Design review of a minibinder against a DUF3572 family protein

The target was a DUF3572 family protein from Erythrobacteraceae, or possibly one domain of it.

Target sequence: MAIGLQHVAEQLTVEIVVLDNEDSLCHLAAPSRVSKGPYGKAGALTIIREPSGQETRTAEVLALEALGWALADEKRAERLLSLTGLTPDRLRNGLSDRGVQAAVLEFLANHEPDLVLAADALNTTPEALAAAARELAA

Starting binder sequence: SDDDGELSKEEIEEALKELDDDEFEGPKKVIAALAAAIAKMEKKLKDDDGSEEKKELLELQKAVLKRLISKVKALKKAKDDS

In silico complex, binder last:
């Protein structure tokens, strides 16, 4: 009995590391059985705030929404232009440009308070916006 | 020749009414906020000729608003078709 417990523990650790390398199984420190679906309030498992937003919107769409959000506040719009170095003309003509889209999301990613506020306004997560920024920069 | 960003207030209000799903709550808020910001900027430029920089910002805001409404409408149509 004692030997089996030690061996199993070591084996589980290895499996978790390997799976973590490729897939999201590592996310299941606790089997998400309890956290599935509307059990959200039932436990800390509610954190499965499925980045459901990320789910349907492309990085391009997220960048456009984030740009619209930033431009809706005059001070934030001025910071965006100043920090990215992009002119209004460049942005307007480059709305479909992957590099322009990346610059907008990087502006948010470099300033966490704006990133958090943007995620809330866009009904998504800061993680989804940051992932979109990395995707566009790739 | 660069007036593609011209959206009437009525078109904006209609787009917002069409976006009733929770899925579009975020984009709907952005559209409304950006439309309000455009109205404020237009008023500022009317009262004071303002800098050329503010005029360029207004044109950018309009272009983004038009593109955003167009994208969100396309996403809603795709969802309705599926």
């Amino acid at each position: 009995m004692a030997i089996g417990l030690q061996h199993v523990a070591e084996q589980l650790t290895v499996e978790i590391v390997v799976l973590d390398n490729e897939d999201s199984l590592c996310h299941l420190a606790a089997p998400s059985r309890v956290s599935k679906g509307p059990y959200g309030k039932a436990g800390a498992l509610t954190i499965i705030r499925e980045p459901s937003g990320q789910e349907t919107r492309t990085a391009e769409v997220l960048a456009l929404e984030a740009l619209g959000w930033a431009l809706a506040d005059e001070k934030r719009a001025e910071r965006l232009l100043s920090l990215t170095g992009l002119t209004p003309d460049r942005l307007r003509n480059g709305l479909s440009d992957r590099g322009v889209q990346a610059a907008v999301l990087e502006f948010l990613a470099n300033h966490e308070p704006d990133l958090v506020l943007a995620a809330d306004a866009l009904n998504t997560t800061p993680e989804a916006l940051a992932a979109a920024a990395r995707e566009l920069a790739a | 020749s660069d007036d593609d960003g011209e959206l009437s207030k009525e078109e904006i209000e209609e787009a917002l009414k069409e976006l009733d799903d929770d899925e579009f709550e975020g984009p709907k808020k952005v559209i409304a906020a950006l439309a309000a910001a455009i109205a404020k900027m237009e008023k500022k430029l009317k009262d004071d000729d303002g800098s050329e920089e503010k005029k360029e910002l207004l044109e950018l805001q309009k272009a983004v608003l038009k593109r955003l409404i167009s994208k969100v409408k396309a996403l809603k149509k795709a969802k309705d078709d599926s």

Every structure and binding outcome described here was predicted by computation, and none was measured in an assay.

Round 1. The binder received E56->P and L60->Q, both in helix 3. E56 had rested against target P88, and L60 had sat among target L71, P88, L91 and R92. The variant was predicted to bind far worse and was dropped. P56 made no lasting contact, while Q60 kept target P88 and L91 and reached L81 but lost L71 and R92. A polar amide probably suited this largely nonpolar patch poorly, and proline can disturb a helix, so either mutation could have been responsible.

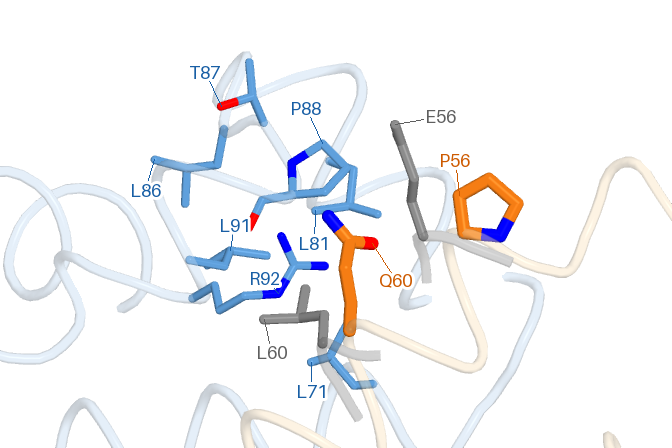
E56->P and L60->Q near target L71, P88, L91 and R92, with old side chains in gray, new ones in orange and target residues in blue. Dashes in these pictures mark polar contacts in a single prediction; the text counts only contacts that most of the models share.

Round 2. A33->N in binder helix 2 was paired with E59->N in helix 3. The old residues had only grazed target A72 and R92, respectively. Predicted affinity was essentially unchanged, and the parent sequence stayed. Each asparagine remained just as marginal, which suggested that both positions lay at the rim of the interface.

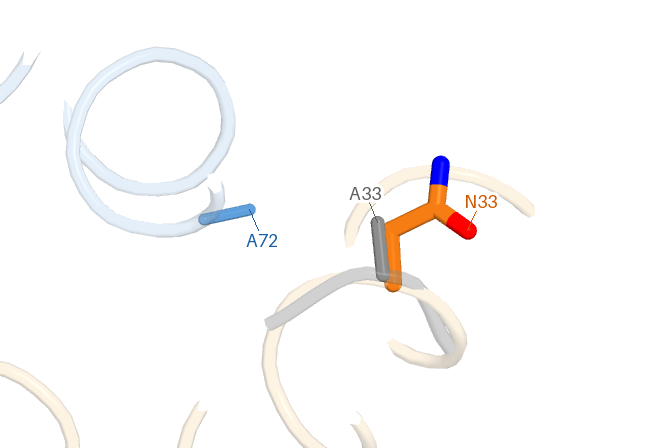
A33->N beside target A72.

Round 3. Binder helix 3 took R67->G and L75->I. R67 had lain against target L64 and L95 and hydrogen-bonded to S96, while L75 had touched target V61. The variant was predicted to bind about as well as the parent sequence and was not kept. G67 only brushed target L64, I75 held on to V61, and binder K71 moved from target L64 to V61. Despite its many contacts, the arginine appeared to be dispensable.

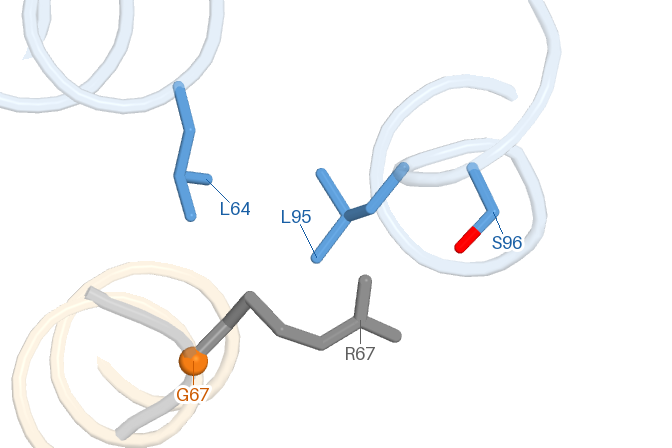
R67->G with target L64, L95 and S96.

Round 4. The single mutation V72->N changed a residue in binder helix 3 that had made no consistent contact with the target. Predicted affinity increased, and this variant became the parent sequence. N72 formed hydrogen bonds to target R57 and E65, the binder settled into a different position, and its K71 gave up a salt bridge to target E60. An amide can both accept a hydrogen bond from arginine and donate one to glutamate, which probably let it use a polar spot that valine could not.

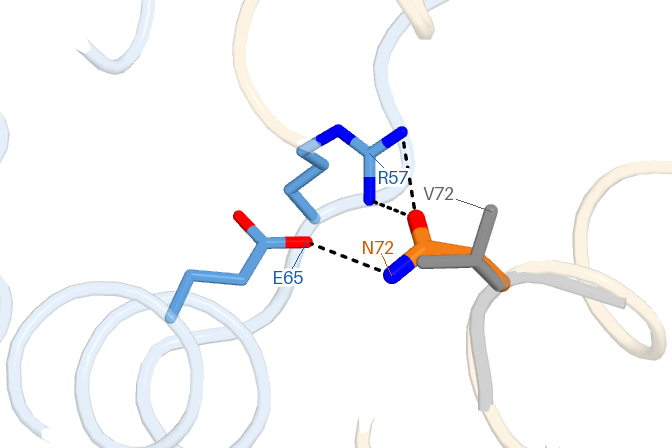
V72->N with target R57 and E65.

Round 5. V30->M and M41->N were made together in binder helix 2. V30 had nestled against target G68, W69 and L122, and M41 had leaned on target E74. The pair was predicted to bind worse and was discarded. M30 exchanged target L122 for E65, and N41 did not reach the target. As the binder moved, its P27 left target E65 and its N72 lost the bond to target R57. Methionine may have been too long for the space at position 30, although its effect was not separated from that of M41->N.

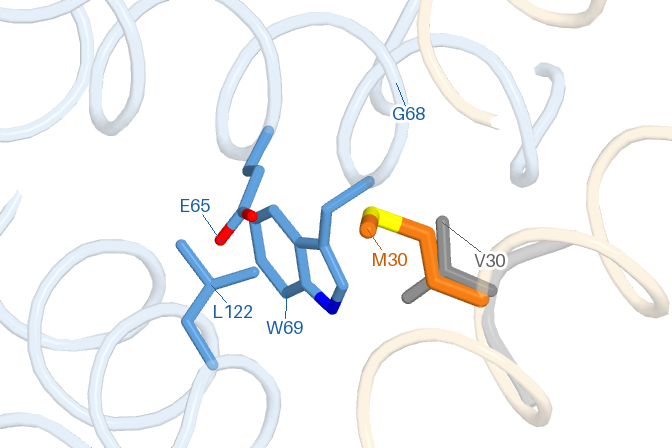
V30->M with target E65, G68, W69 and L122, the old binder overlaid on the new pose.

Round 6. E6->K, in a binder loop with no regular target contact, was combined with N72->V. N72 had been hydrogen-bonded to target R57 and E65. Predicted affinity decreased, so the parent sequence was retained. Neither new residue engaged the target, and the binder shifted and restored the salt bridge from its K71 to target E60. Since this reversed round 4, the missing asparagine was the likely cause, and the recovered salt bridge seemed a poor substitute.

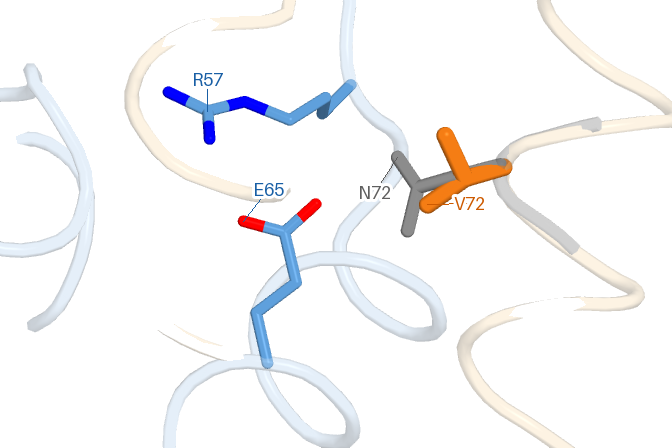
N72->V with target R57 and E65.

Round 7. L68->F altered a residue in binder helix 3 that had fitted against target L64 and E65. A large decrease in predicted affinity followed, and the mutation was rejected. F68 touched the same target residues, but the binder was displaced: its P27 lost target E65, its V30 lost target L122, and its N72 lost target R57. The rigid ring probably needed more room than the site offered, so that keeping its local contacts cost others along both helices.

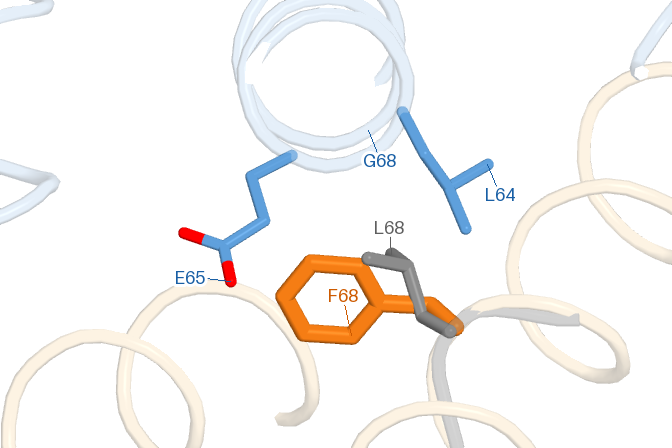
L68->F with target L64, E65 and G68.

Round 8. E59->W was tried in binder helix 3, where the glutamate had only skimmed target R92. Predicted affinity held about level, and the parent sequence stood. The binder moved, yet W59 was no more engaged with R92 than glutamate had been. As with asparagine in round 2, the side chain probably pointed too far from the target for its size or charge to matter.

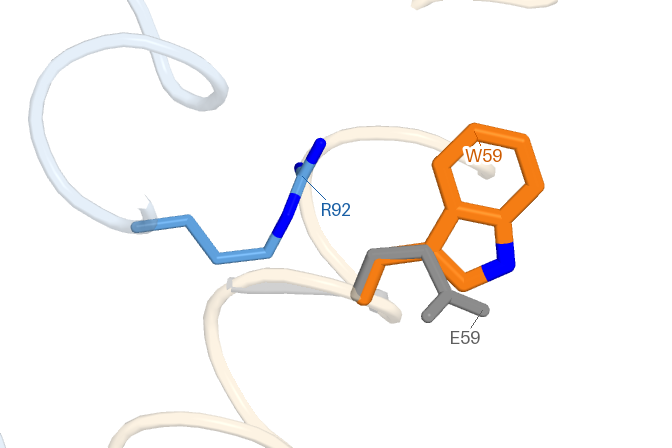
E59->W near target R92, the old binder overlaid on the new pose.

Round 9. E56->D shortened the acidic residue in binder helix 3 that had rested on target P88. The variant was predicted to bind much like the parent sequence and was set aside. D56 kept the P88 contact, while binder L57 and L75 picked up target A77 and V61, respectively. The shorter acid seemed sufficient here, and the extra contacts brought no evident benefit.

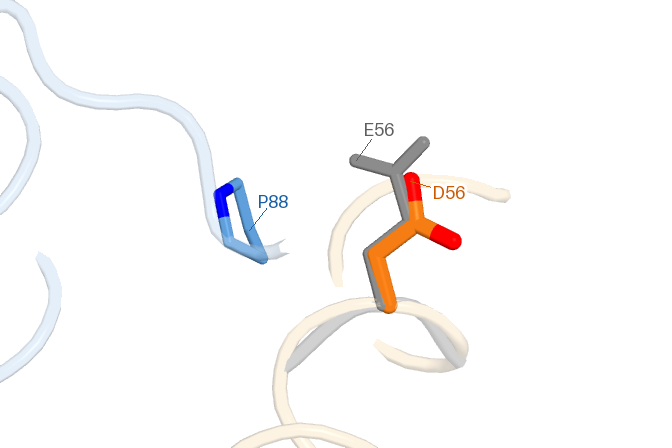
E56->D beside target P88, the old binder overlaid on the new pose.

Round 10. L60->V and N72->V were combined in binder helix 3. L60 had contacted target L71, P88, L91 and R92, and N72 had bonded to target R57 and E65. This variant was predicted to bind worse and was not carried forward. V60 kept all of the leucine's partners, whereas V72 had none. The binder shifted, bringing its L57, K71 and L75 to target A77, E60 and V61, respectively. In light of rounds 4 and 6, losing the N72 hydrogen bonds was the likelier explanation.

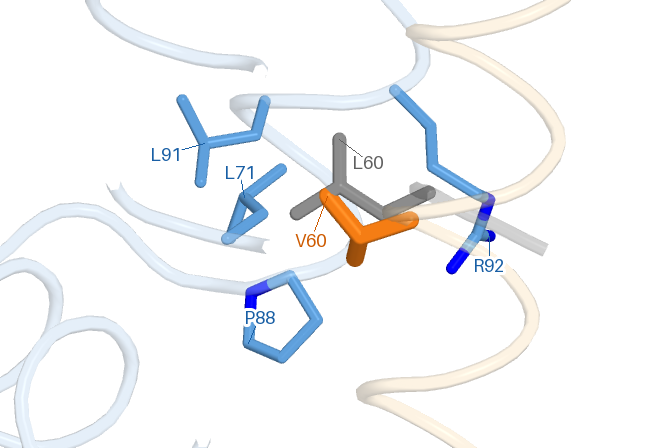
L60->V with target L71, P88, L91 and R92.

Round 11. Binder helix 2 received F24->H and M41->Y. F24 had lain against target R57, and M41 against target E74. Predicted affinity decreased sharply, and both mutations were dropped. H24 lost the target, while Y41 still touched E74. In the altered pose, binder N72 lost target R57 and binder K71 regained target E60. Phenylalanine may have helped hold R57 in place for the asparagine, but the bulkier residue at position 41 could also have moved the binder.

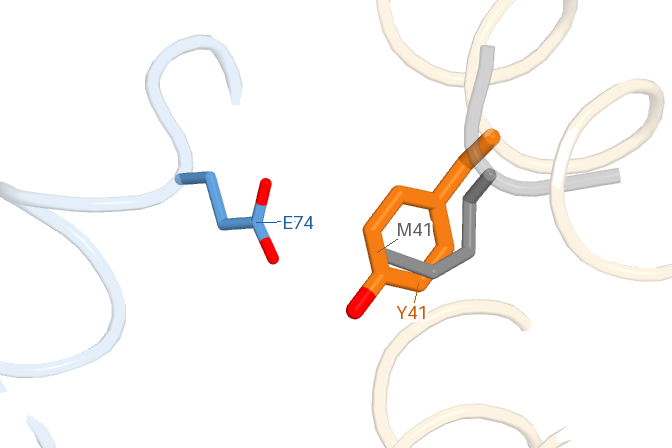
M41->Y beside target E74.

Round 12. L60->I was made alone, at the binder position surrounded by target L71, P88, L91 and R92. There was no clear change in predicted affinity, and the parent sequence remained. I60 traded target R92 for L81, and binder L57 reached target A77. The patch appeared to accept a differently branched nonpolar residue. Binder N72 also lost its bond to target R57, so that loss alone did not always carry a penalty.

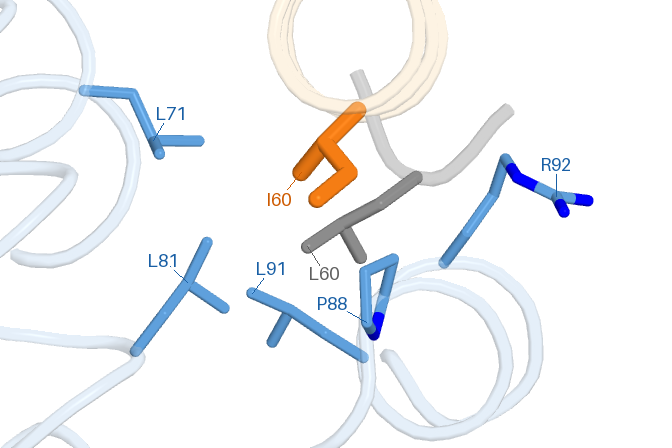
L60->I with target L71, L81, P88, L91 and R92.

Round 13. G26->L added a side chain in binder helix 2, where glycine had been just within reach of target A121 and L122. The mutant was predicted to bind worse and was discarded. L26 met target L122 and N123, but the binder was repositioned, and its P27, V30 and N72 lost target E65, L122 and R57, respectively. The salt bridge from binder K71 to target E60 returned. The leucine probably acted as a wedge where glycine had allowed a close approach.

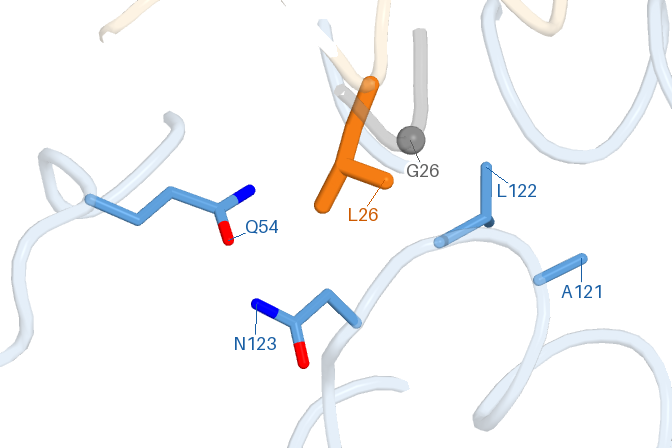
G26->L with target A121, L122 and N123.

Round 14. L60->V was tested by itself, replacing the binder leucine that had touched target L71, P88, L91 and R92. It was predicted to bind about as well as the parent sequence and was not adopted. With the binder reseated, V60 touched only target P88 and L91, and binder L57 gained target A77. A smaller nonpolar residue was apparently enough, which further pointed to N72->V as the cause of the decrease in round 10.

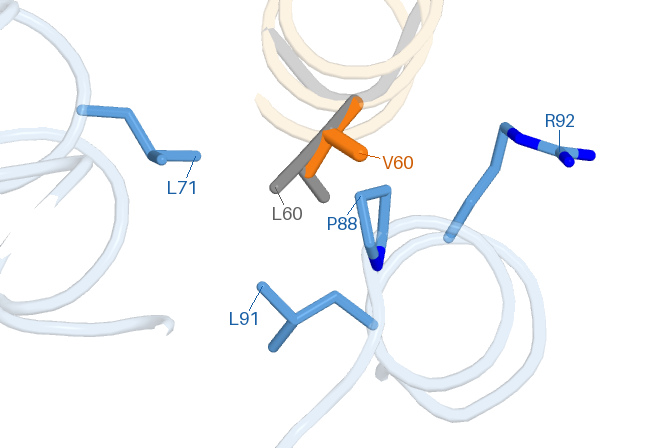
L60->V with target L71, P88, L91 and R92, the old binder overlaid on the new pose.

Round 15. E23->D and F24->W changed neighbors in binder helix 2. The backbone of E23 had hydrogen-bonded to target R57, and F24 had lain against the same arginine. Predicted affinity decreased, leaving the parent sequence in place. Neither new residue held a target contact, and binder N72 lost R57 too. The binder moved, its K71 and L75 meeting target E60 and V61, respectively. As in round 11, a disturbed arrangement around R57 was a plausible cause, though neither mutation was tested alone.

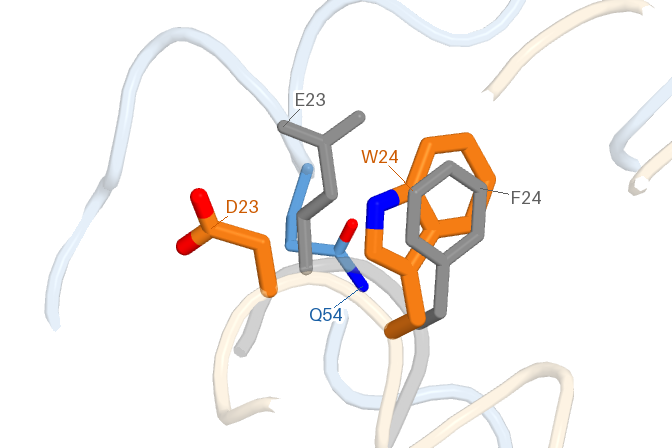
E23->D and F24->W with target Q54, the old binder overlaid on the new pose.

Round 16. Q61->M replaced a glutamine in binder helix 3 that had hydrogen-bonded to the backbone of target L71. Predicted affinity stayed roughly the same, and the mutation was not kept. M61 made a nonpolar contact with L71 instead, while the binder shifted and its M41 left target E74. The new packing may have offset the lost hydrogen bond, or that bond may have contributed little.

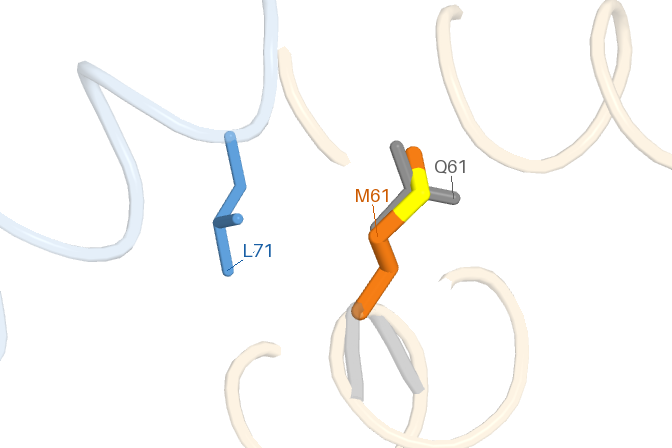
Q61->M beside target L71, the old binder overlaid on the new pose.

Round 17. D2->S, in a loop at the binder's N-terminus, came with K29->R in helix 2. D2 had stayed clear of the target, and K29 had only brushed target A121. The variant was predicted to bind better and became the parent sequence. R29 lay against A121 and hydrogen-bonded to its backbone, S2 made no lasting contact, and binder M41 lost target E74. Arginine's longer reach and hydrogen-bond donors offered a plausible reason, but no variant separated the two mutations.

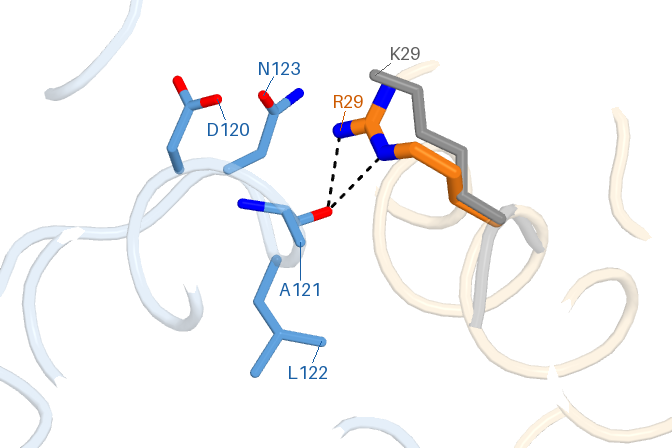
K29->R with target D120, A121, L122 and N123.

Round 18. R67->H and L75->M were made in binder helix 3. R67 had contacted target L64 and L95 and bonded to S96, while L75 had only grazed target R57 and V61. Predicted affinity was little changed, and the parent sequence was retained. H67 kept both target leucines without the S96 bond, and M75 settled against V61. Binder M41, L57 and K71 gained target E74, A77 and L64, respectively. Together with round 3, this suggested that positions 67 and 75 were tolerant.

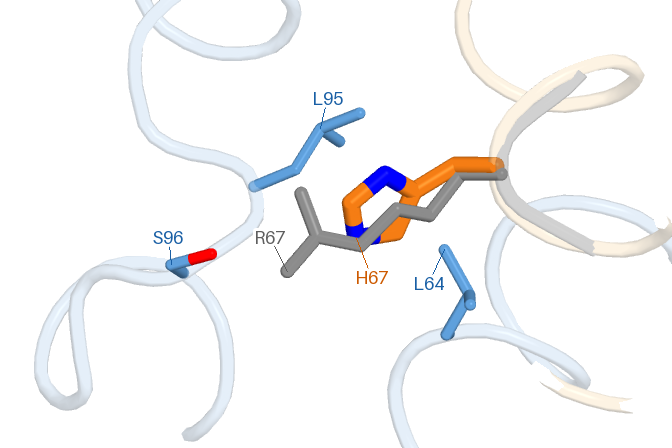
R67->H with target L64, L95 and S96.

The best design was the round 17 variant, which carried D2->S, K29->R and V72->N. It was predicted to bind far better than the starting binder, and its interface was modelled with confidence.

Final binder sequence: SSDDGELSKEEIEEALKELDDDEFEGPKRVIAALAAAIAKMEKKLKDDDGSEEKKELLELQKAVLKRLISKNKALKKAKDDS

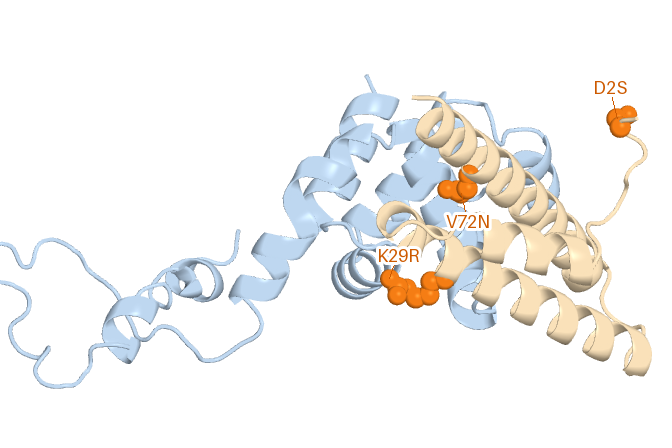
The final complex, with the target in pale blue, the binder in pale orange and the side chains that differ from the start as orange spheres.

The predictions favored a closely fitting nonpolar core on binder helices 2 and 3. Binder V30 covered target G68, W69 and L122, binder L68 met target L64 and E65, and binder L60 filled the patch around target P88 and L91, where isoleucine and valine also served. Binder L34 and V64 lay against target L71, and binder K44 and K54 formed salt bridges to target E74, but these residues were never mutated, so their importance was inferred from contacts alone.

Around that core, the predictions favored polar side chains with specific partners. The best supported was asparagine at binder position 72, between target R57 and E65. Arginine at position 29, bonded to the backbone of target A121, was also favored, though only tested alongside D2->S. Binder positions 33, 59, 61, 67 and 75 tolerated the replacements tried, as did position 56 with aspartate.

The predictions argued most directly against added bulk where the binder approached the target closely, namely leucine for G26 and phenylalanine for L68. Both touched the target while neighboring contacts were lost. On the weaker evidence of paired mutations, they also argued against proline at binder position 56, glutamine at 60, methionine at 30, and the changes tried at E23, F24 and M41. Overall, they favored keeping the core compact and adding hydrogen bonds at its edges.